The target is a DAGKc domain-containing protein from Acetobacteraceae, or possibly one domain of it.

Target sequence: MKTVLFHNPSAGDEGHRQEDLLALLRAHGLQVELRDPKGDTLREGFSLPAGLVLVAGGDGTVGRIATGMPHRDIPLAVLPLGTANNLSRALGPWPSPREFAEGWAEAARTRLNVAVAEAAEGDKPFARRRFVEAMGFGAFAHAVEHADRTGKEGVEAGRAAFRRTLAEASPRKVRLTVDGEERNEETLLVEVMNIPLFGPNLVLAPGADPGDGLLDVVTLPPARRALMLEWLDNPGAGPPPVEIRQGAAVTIDWPGGHIRLDDTPLDWSGPAKLHLRLEPEPLHVLIPPACLAAPKKGSAR

Its binding site consists largely of loops rich in proline and glycine, around G92–P95, P206–D212 and G236–P239, with charged side chains such as R89, E99 and D209 among or beside them. The starting binder was a 71-residue miniprotein that laid two helices across this surface.

Starting sequence: MSAKEEKKKLLEERLEYAAKYYAELMELLDNKDKSKELFREMHSAMRKYRKYYKEYRKELKELEEEEKEEE

Backbone model:
């Protein structure tokens, strides 16, 4: 199988050596062309004839490849070598590179929608941008900017940064339209989610399905700040104290403040009027077949 | 309480349980020492609870729309 592997050996802290990875993949029927997931080498990788695109890295690398793929009929597979690995967790993670190498020919396929944000009307400064996890506005967009400075401390350190920025966040008055239904909201954050979780493994939208053509719009009323801070200390104890609206088309009149696209803070602080939607062609992601297996009867409750 | 109000309350409780179990299972996925079988079972359970959350959310939305039409 002709395969393009996107891997930067300095990405993540998995301790993998690139040469060992290449040898493993090639021993299991993959004809691997290696490329760095950045700059001109990224574009070169997308120009290669391939039957499979493989990305080994964290959410930032996976997101860059996923949003940049010119041919979405070619399957994508993810080797989760990062800290959070939210895309892999949401879709169906391969437990190791060895399990992928042994199982890729028998893999199941799942759909991953690609979301797009663009200016609502005649606004040249906001170019069209794609995302696969979430687009964030306010407190958690600010938190990701700060968390990048601590990159090696893991999920718990990331959550601590989110608590600090949420504690000091200023409310914003935002107009949100979801599938034509407009509401004026006062909120500490907006997270437009394609998958159930983001950031330091925070499940903000447990009903989000990466492949159903719908977005989950998460807001946090200022009165719930204290509840959200408590939730951040123990996210597994219950659902987040957020409000969620679901739809295929979202318009946000953002009055100004921090904006984030997946794991990347945007250099943008002014007002923005944005349309968010899912593009018609999904990605096809290879996952372990067991991730599609029905759960045992009786484990439901 | 009316039968519709009781059904709505039950659906809201089920949404809370589904979200909780999904989040708990997601927290457990990063255990390095899991066997292949346990790992697959955990992910299958996570998919199941996500499915239940979507179904309960849909039922709740339909019930709320029925209430509006009756007014």
């Amino acid at each position: 199988m002709k395969t393009v592997l996107f891997h930067n050996p300095s990405a993540g802290d998995e301790g993998h050596r690139q040469e060992d990875l290449l040898a493993l993949l090639r021993a299991h029927g993959l004809q691997v062309e290696l490329r760095d997931p950045k700059g001109d080498t990224l574009r070169e990788g997308f120009s290669l004839p391939a039957g499979l695109v493989l990305v080994a890295g964290g959410d930032g690398t996976v997101g860059r490849i996923a949003t940049g793929m010119p041919h979405r009929d070619i399957p994508l597979a993810v080797l989760p070598l990062g800290t959070a690995n939210n895309l892999s967790r949401a879709l169906g993670p391969w437990p190791s590179p060895r399990e992928f190498a042994e199982g890729w020919a028998e893999a199941a396929r799942t759909r991953l929608n690609v979301a797009v944000a663009e200016a609502a009307e005649g606004d040249k400064p906001f170019a069209r941008r794609r995302f696969v996890e979430a687009m964030g506005f306010g407190a958690f967009a600010h938190a990701v900017e700060h968390a990048d400075r601590t990159g090696k401390e893991g999920v718990e350190a990331g959550r601590a940064a989110f608590r600090r920025t949420l504690a000091e966040a200023s409310p914003r008055k935002v107009r949100l339209t979801v599938d034509g239904e407009e509401r004026n909201e006062e909120t500490l954050l907006v997270e437009v989610m394609n998958i159930p979780l983001f950031g330091p493994n925070l499940v903000l939208a447990p009903g989000a399905d990466p492949g159903d053509g719908l977005l989950d719009v998460v807001t946090l009323p200022p009165a719930r700040r204290a509840l959200m801070l408590e939730w951040l200390d123990n996210p597994g104890a219950g659902p987040p104290p957020v409000e969620i609206r679901q739809g295929a088309a979202v318009t946000i009149d953002w009055p100004g403040g921090h904006i984030r696209l997946d794991d990347t803070p945007l250099d943008w602080s002014g007002p923005a009027k944005l349309h968010l939607r899912l593009e018609p062609e999904p990605l096809h992601v290879l996952i372990p077949p067991a991730c599609l297996a029905a759960p045992k009867k009786g484990s439901a409750r | 309480m009316s039968a519709k109000e009781e059904k709505k309350k039950l659906l809201e409780e089920r949404l809370e349980y589904a979200a909780k179990y999904y989040a708990e299972l997601m927290e457990l996925l990063d255990n390095k020492d899991k066997s292949k079988e346990l790992f697959r079972e955990m992910h299958s359970a996570m998919r199941k609870y996500r499915k239940y959350y979507k179904e309960y959310r849909k039922e709740l939305k339909e019930l709320e729309e029925e209430e509006k039409e009756e007014e």

Every structure here was computed, and every statement about binding was inferred from those structures without any measurement.

## Round 1: positions 43 and 50

Mutating H to V at position 43 and R to I at position 50 gave a poorer predicted binder. The binder's H43 had hydrogen-bonded to the target's R89 backbone and rested against its G92, P93 and C291, while binder R50 made only glancing contacts. The variant could not be placed reliably, perhaps because valine cannot form that bond, although either mutation could have been responsible.

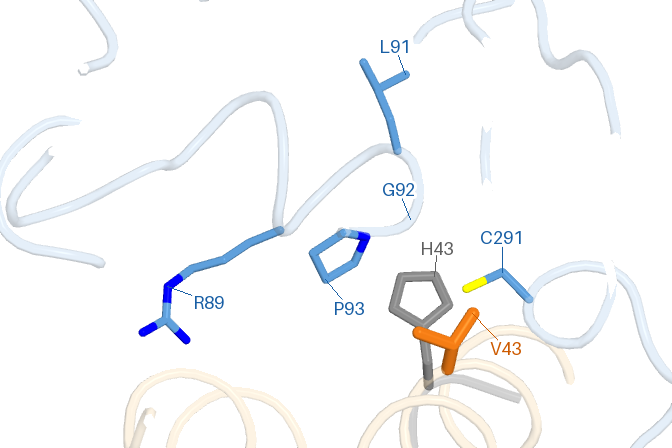
H to V at position 43, overlaid on the earlier pose near target R89, G92, P93 and C291, with the old side chain gray, the new one orange and target residues blue. The close-ups each come from a single predicted structure, whose polar contacts are dashed; some don't hold up in repeat predictions, and the text doesn't count them.

## Round 2: positions 16 and 56

Together, E to I at position 16 and Y to W at position 56 were predicted to be harmful. Binder E16 had lain against target P239, whereas binder Y56 had no consistent partner. The variant's placement was uncertain, and these contacts did not explain why.

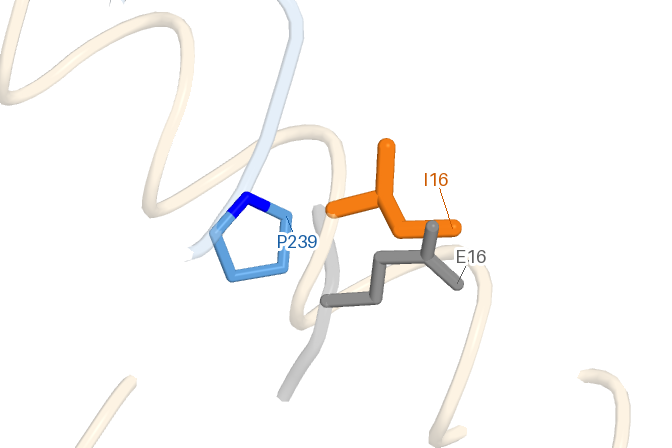
E to I at position 16, beside target P239.

## Round 3: position 39

With F to E at position 39, the design was less likely to bind, by the model. The phenylalanine had covered target P93 and P95, and no dependable binding mode remained. A carboxylate was probably a poor match for these nonpolar rings. The starting design was retained.

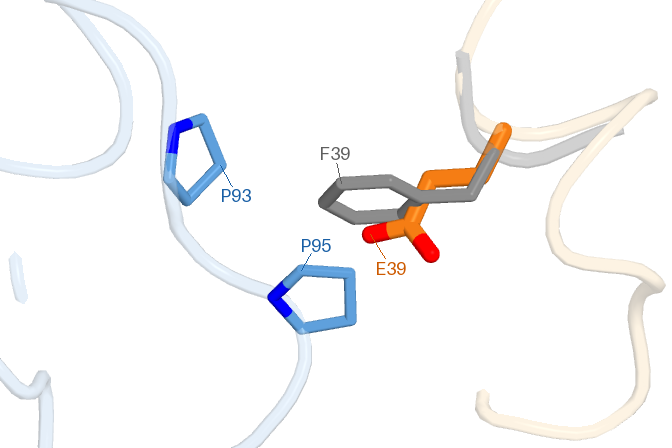
F to E at position 39, overlaid on the earlier pose near target P93 and P95.

## Round 4: position 29

The mutation L to Y at position 29 produced a far better predicted binder. Leucine had grazed target R89, and tyrosine only brushed target P95, but the whole binder shifted. Its L15, A19 and M26 gained contacts with target P239, G238 and N201, respectively, while its E16, A19 and K20 lost those with target P239, P206 and A237. The benefit may therefore have come from repositioning. This became the best design so far.

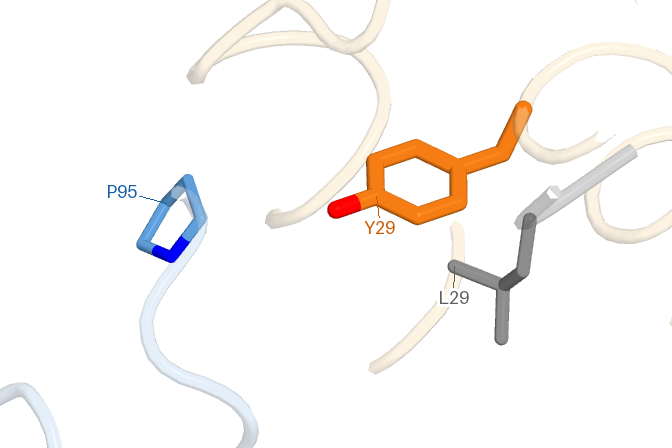
L to Y at position 29 near target P95, with the old binder overlaid on the new pose.

## Round 5: position 30

Changing D to Y at position 30 was predicted to destabilize the complex greatly. The aspartate had formed a salt bridge with target R89, which neutral tyrosine cannot replace. That loss may explain why no convincing complex emerged.

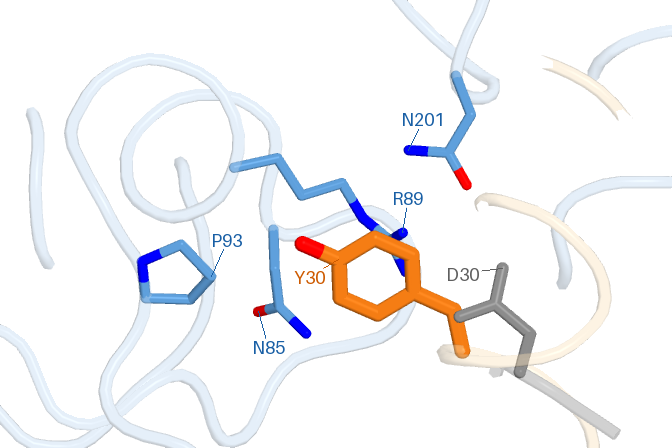
D to Y at position 30, overlaid on the earlier pose near target N85, R89, P93 and N201.

## Round 6: position 15

The mutation L to V at position 15 was predicted to be harmless, but offered no advantage and was not kept. The smaller hydrophobic side chain still reached target P239, and polar contacts elsewhere were both gained and lost.

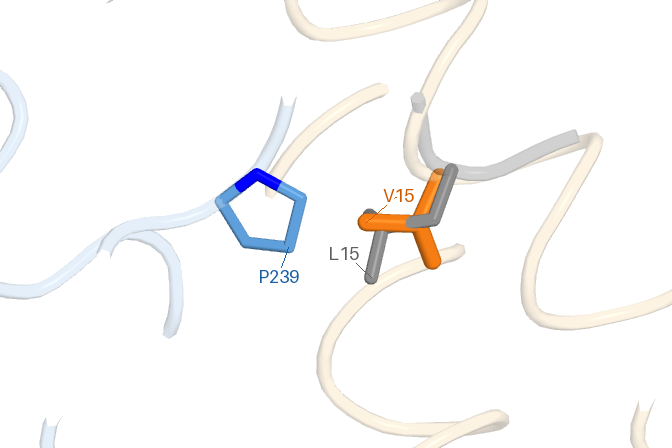
L to V at position 15, beside target P239.

## Round 7: position 29

For Y to K at position 29, the predicted effect was strongly negative. Tyrosine had only skimmed target P95, yet the lysine variant had no well-defined position on the target. Losing a bulky neutral group, or adding positive charge near target R89, may have been the cause.

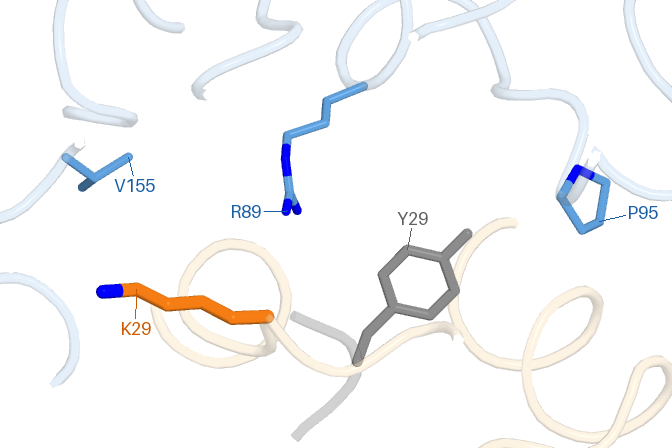
Y to K at position 29, with target R89, P95 and V155.

## Round 8: positions 16 and 39

Combining E to K at position 16 with F to V at position 39 made binding more likely, by the model. Residue 16 stayed at the fringe of the target's G236–G238 stretch, and valine preserved the nonpolar contact with target P93 and P95. Binder Y29 also settled against target R89, although binder M46 lost some packing and binder K54 lost its salt bridge to target D209. Neither mutation could be credited alone, and both were carried forward.

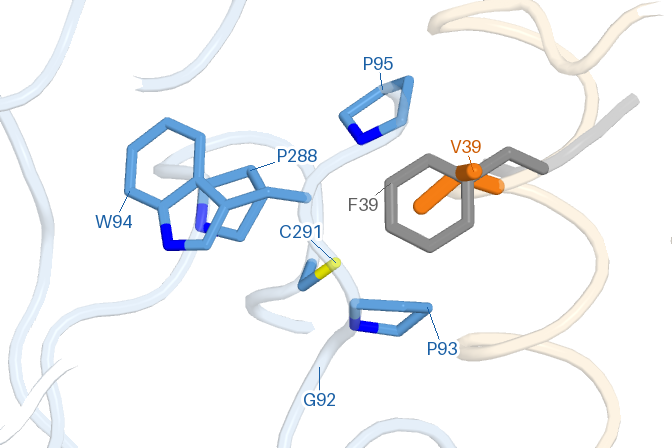
F to V at position 39, with target G92–P95, P288 and C291.

## Round 9: positions 35 and 53

Mutating S to V at position 35 and Y to F at position 53 gave a much poorer predicted binder. S35, in the binder's loop, had lightly touched target P95, and binder Y53 had nestled against target P206, G207, P239 and I244. The variant could not be positioned with confidence. Branched valine may have strained the loop, or the tyrosine hydroxyl may have mattered.

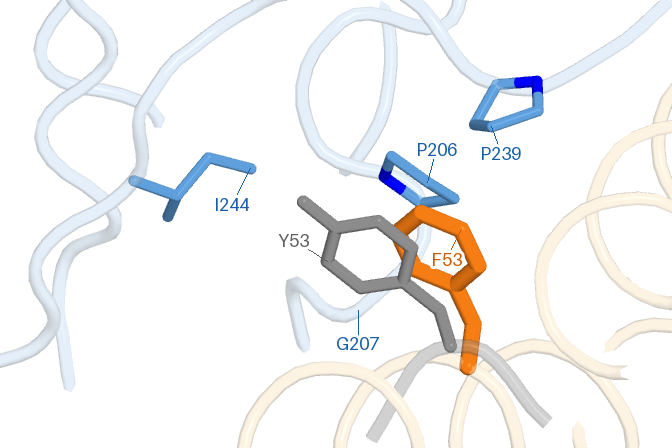
Y to F at position 53, with target P206, G207, P239 and I244.

## Round 10: positions 43 and 50

The pair H to D at position 43 and R to N at position 50 was predicted to be very harmful. In the best design so far, binder H43 contacted target G92 and hydrogen-bonded to the target's C291 backbone. Binder R50 lay along target P206 and G207 and formed a salt bridge with target D209. No reliable arrangement remained, plausibly because the shorter replacements could not reproduce these interactions.

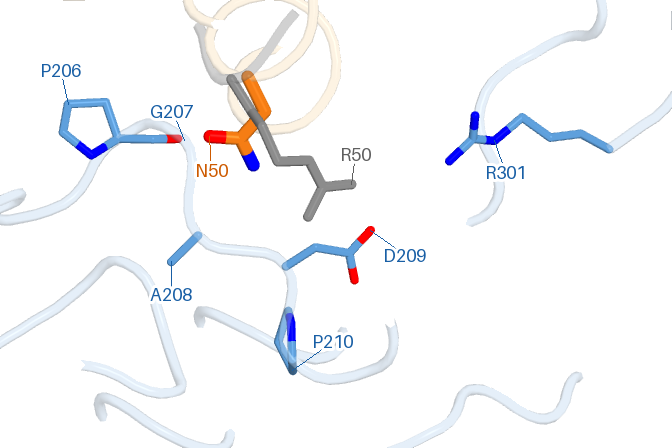
R to N at position 50, overlaid on the earlier pose near target P206–P210 and R301.

## Round 11: positions 16 and 34

The predicted effect of K to L at position 16 with K to N at position 34 was neutral. Residue 16 remained peripheral, while residue 34 went from grazing target P95 to resting on it, with a hydrogen bond between their backbones. Binder Y29 and N31 also gained contacts, but the salt bridge from binder D30 to target R89 disappeared, possibly cancelling the gains. Neither mutation was kept.

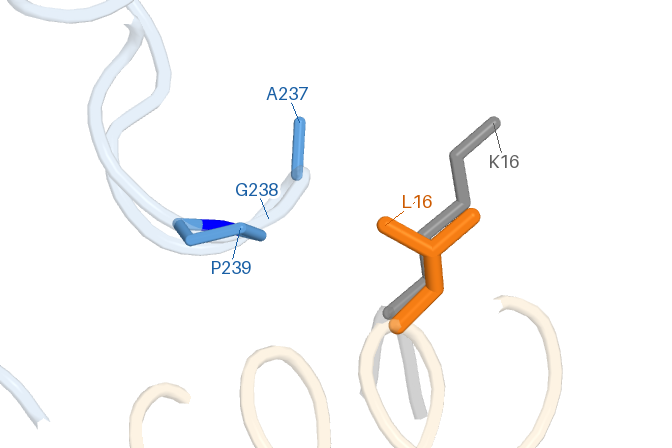
K to L at position 16, with target A237, G238 and P239.

## Round 12: position 50

On its own, R to Y at position 50 was predicted to destabilize the complex severely. Tyrosine offered bulk but no positive charge to pair with target D209, and the binder's placement became uncertain. This single change suggested that arginine's charge and reach mattered here.

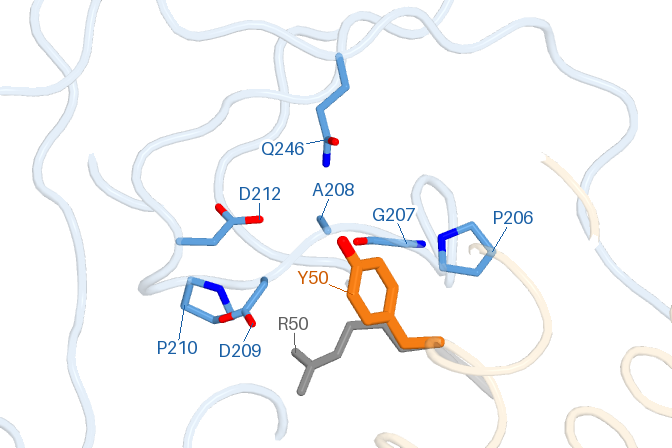
R to Y at position 50, overlaid on the earlier pose near target P206–P210, D212 and Q246.

## Round 13: position 51

Changing K to R at position 51 left predicted binding about the same. Neither side chain engaged the target consistently, and the charge was conserved. Despite new contacts elsewhere, the best design so far stood.

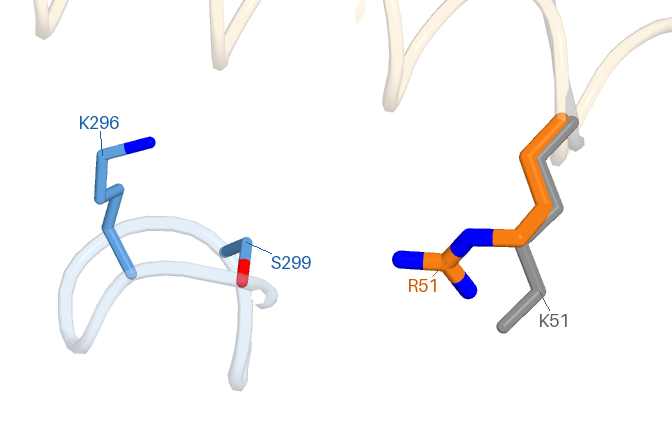
K to R at position 51, with target K296 and S299.

## Round 14: positions 20 and 47

Together, K to S at position 20 and R to V at position 47 were predicted to be harmless. Residue 20 bonded to target G236 through its backbone, which serine could also do. Valine gave up arginine's hydrogen bond to the target's C291 backbone, perhaps offset by a salt bridge gained between binder K54 and target D212. The pair was not carried forward.

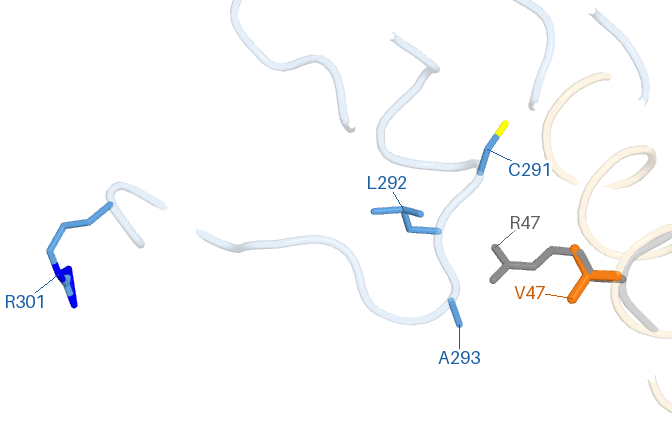
R to V at position 47, with target C291, L292, A293 and R301.

## Round 15: positions 19 and 57

Mutating A to S at position 19 and R to L at position 57 gave a better predicted binder. Serine kept alanine's contact with target G238 and added hydrogen bonds to the target backbone at G236 and G238. Leucine fitted against target I244 and Q246, where arginine had only brushed target E243 and I244. Binder K54 and E64 also gained salt bridges to target D212 and R183. Either mutation could have supplied the benefit, and both were kept.

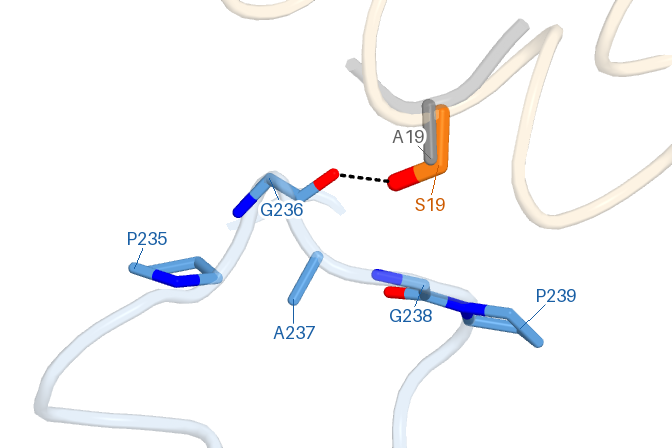
A to S at position 19, with target P235–P239.

## What the target wants

The best design overall came from round 15 and was a far better predicted binder than the start, with a confidently modelled interface. It carried E to K at position 16, A to S at position 19, L to Y at position 29, F to V at position 39 and R to L at position 57.

Final sequence: MSAKEEKKKLLEERLKYASKYYAELMELYDNKDKSKELVREMHSAMRKYRKYYKEYLKELKELEEEEKEEE

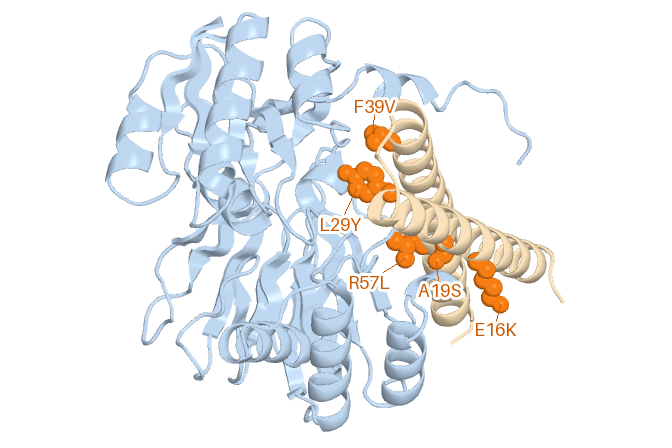
The final complex, with the target pale blue, the binder pale orange and side chains that differ from the start as orange spheres.

The predictions favor uncharged packing around the target's P93 and P95: tyrosine at binder position 29, the only gain traced to a single mutation, and a hydrophobic residue at 39. They also favor complementary charges, with aspartate at 30 facing target R89 and arginine at 50 facing target D209. On the weaker evidence of paired mutations, they favor a small hydrogen-bond donor at 19 for the target's loop backbone, leucine at 57 against target I244, and keeping histidine at 43 and tyrosine at 53.

Binder positions 15, 20, 34, 47 and 51 tolerated the substitutions tried. The predictions argue against lysine at 29, glutamate at 39, and trading the salt-bridging residue at 30 or 50 for tyrosine.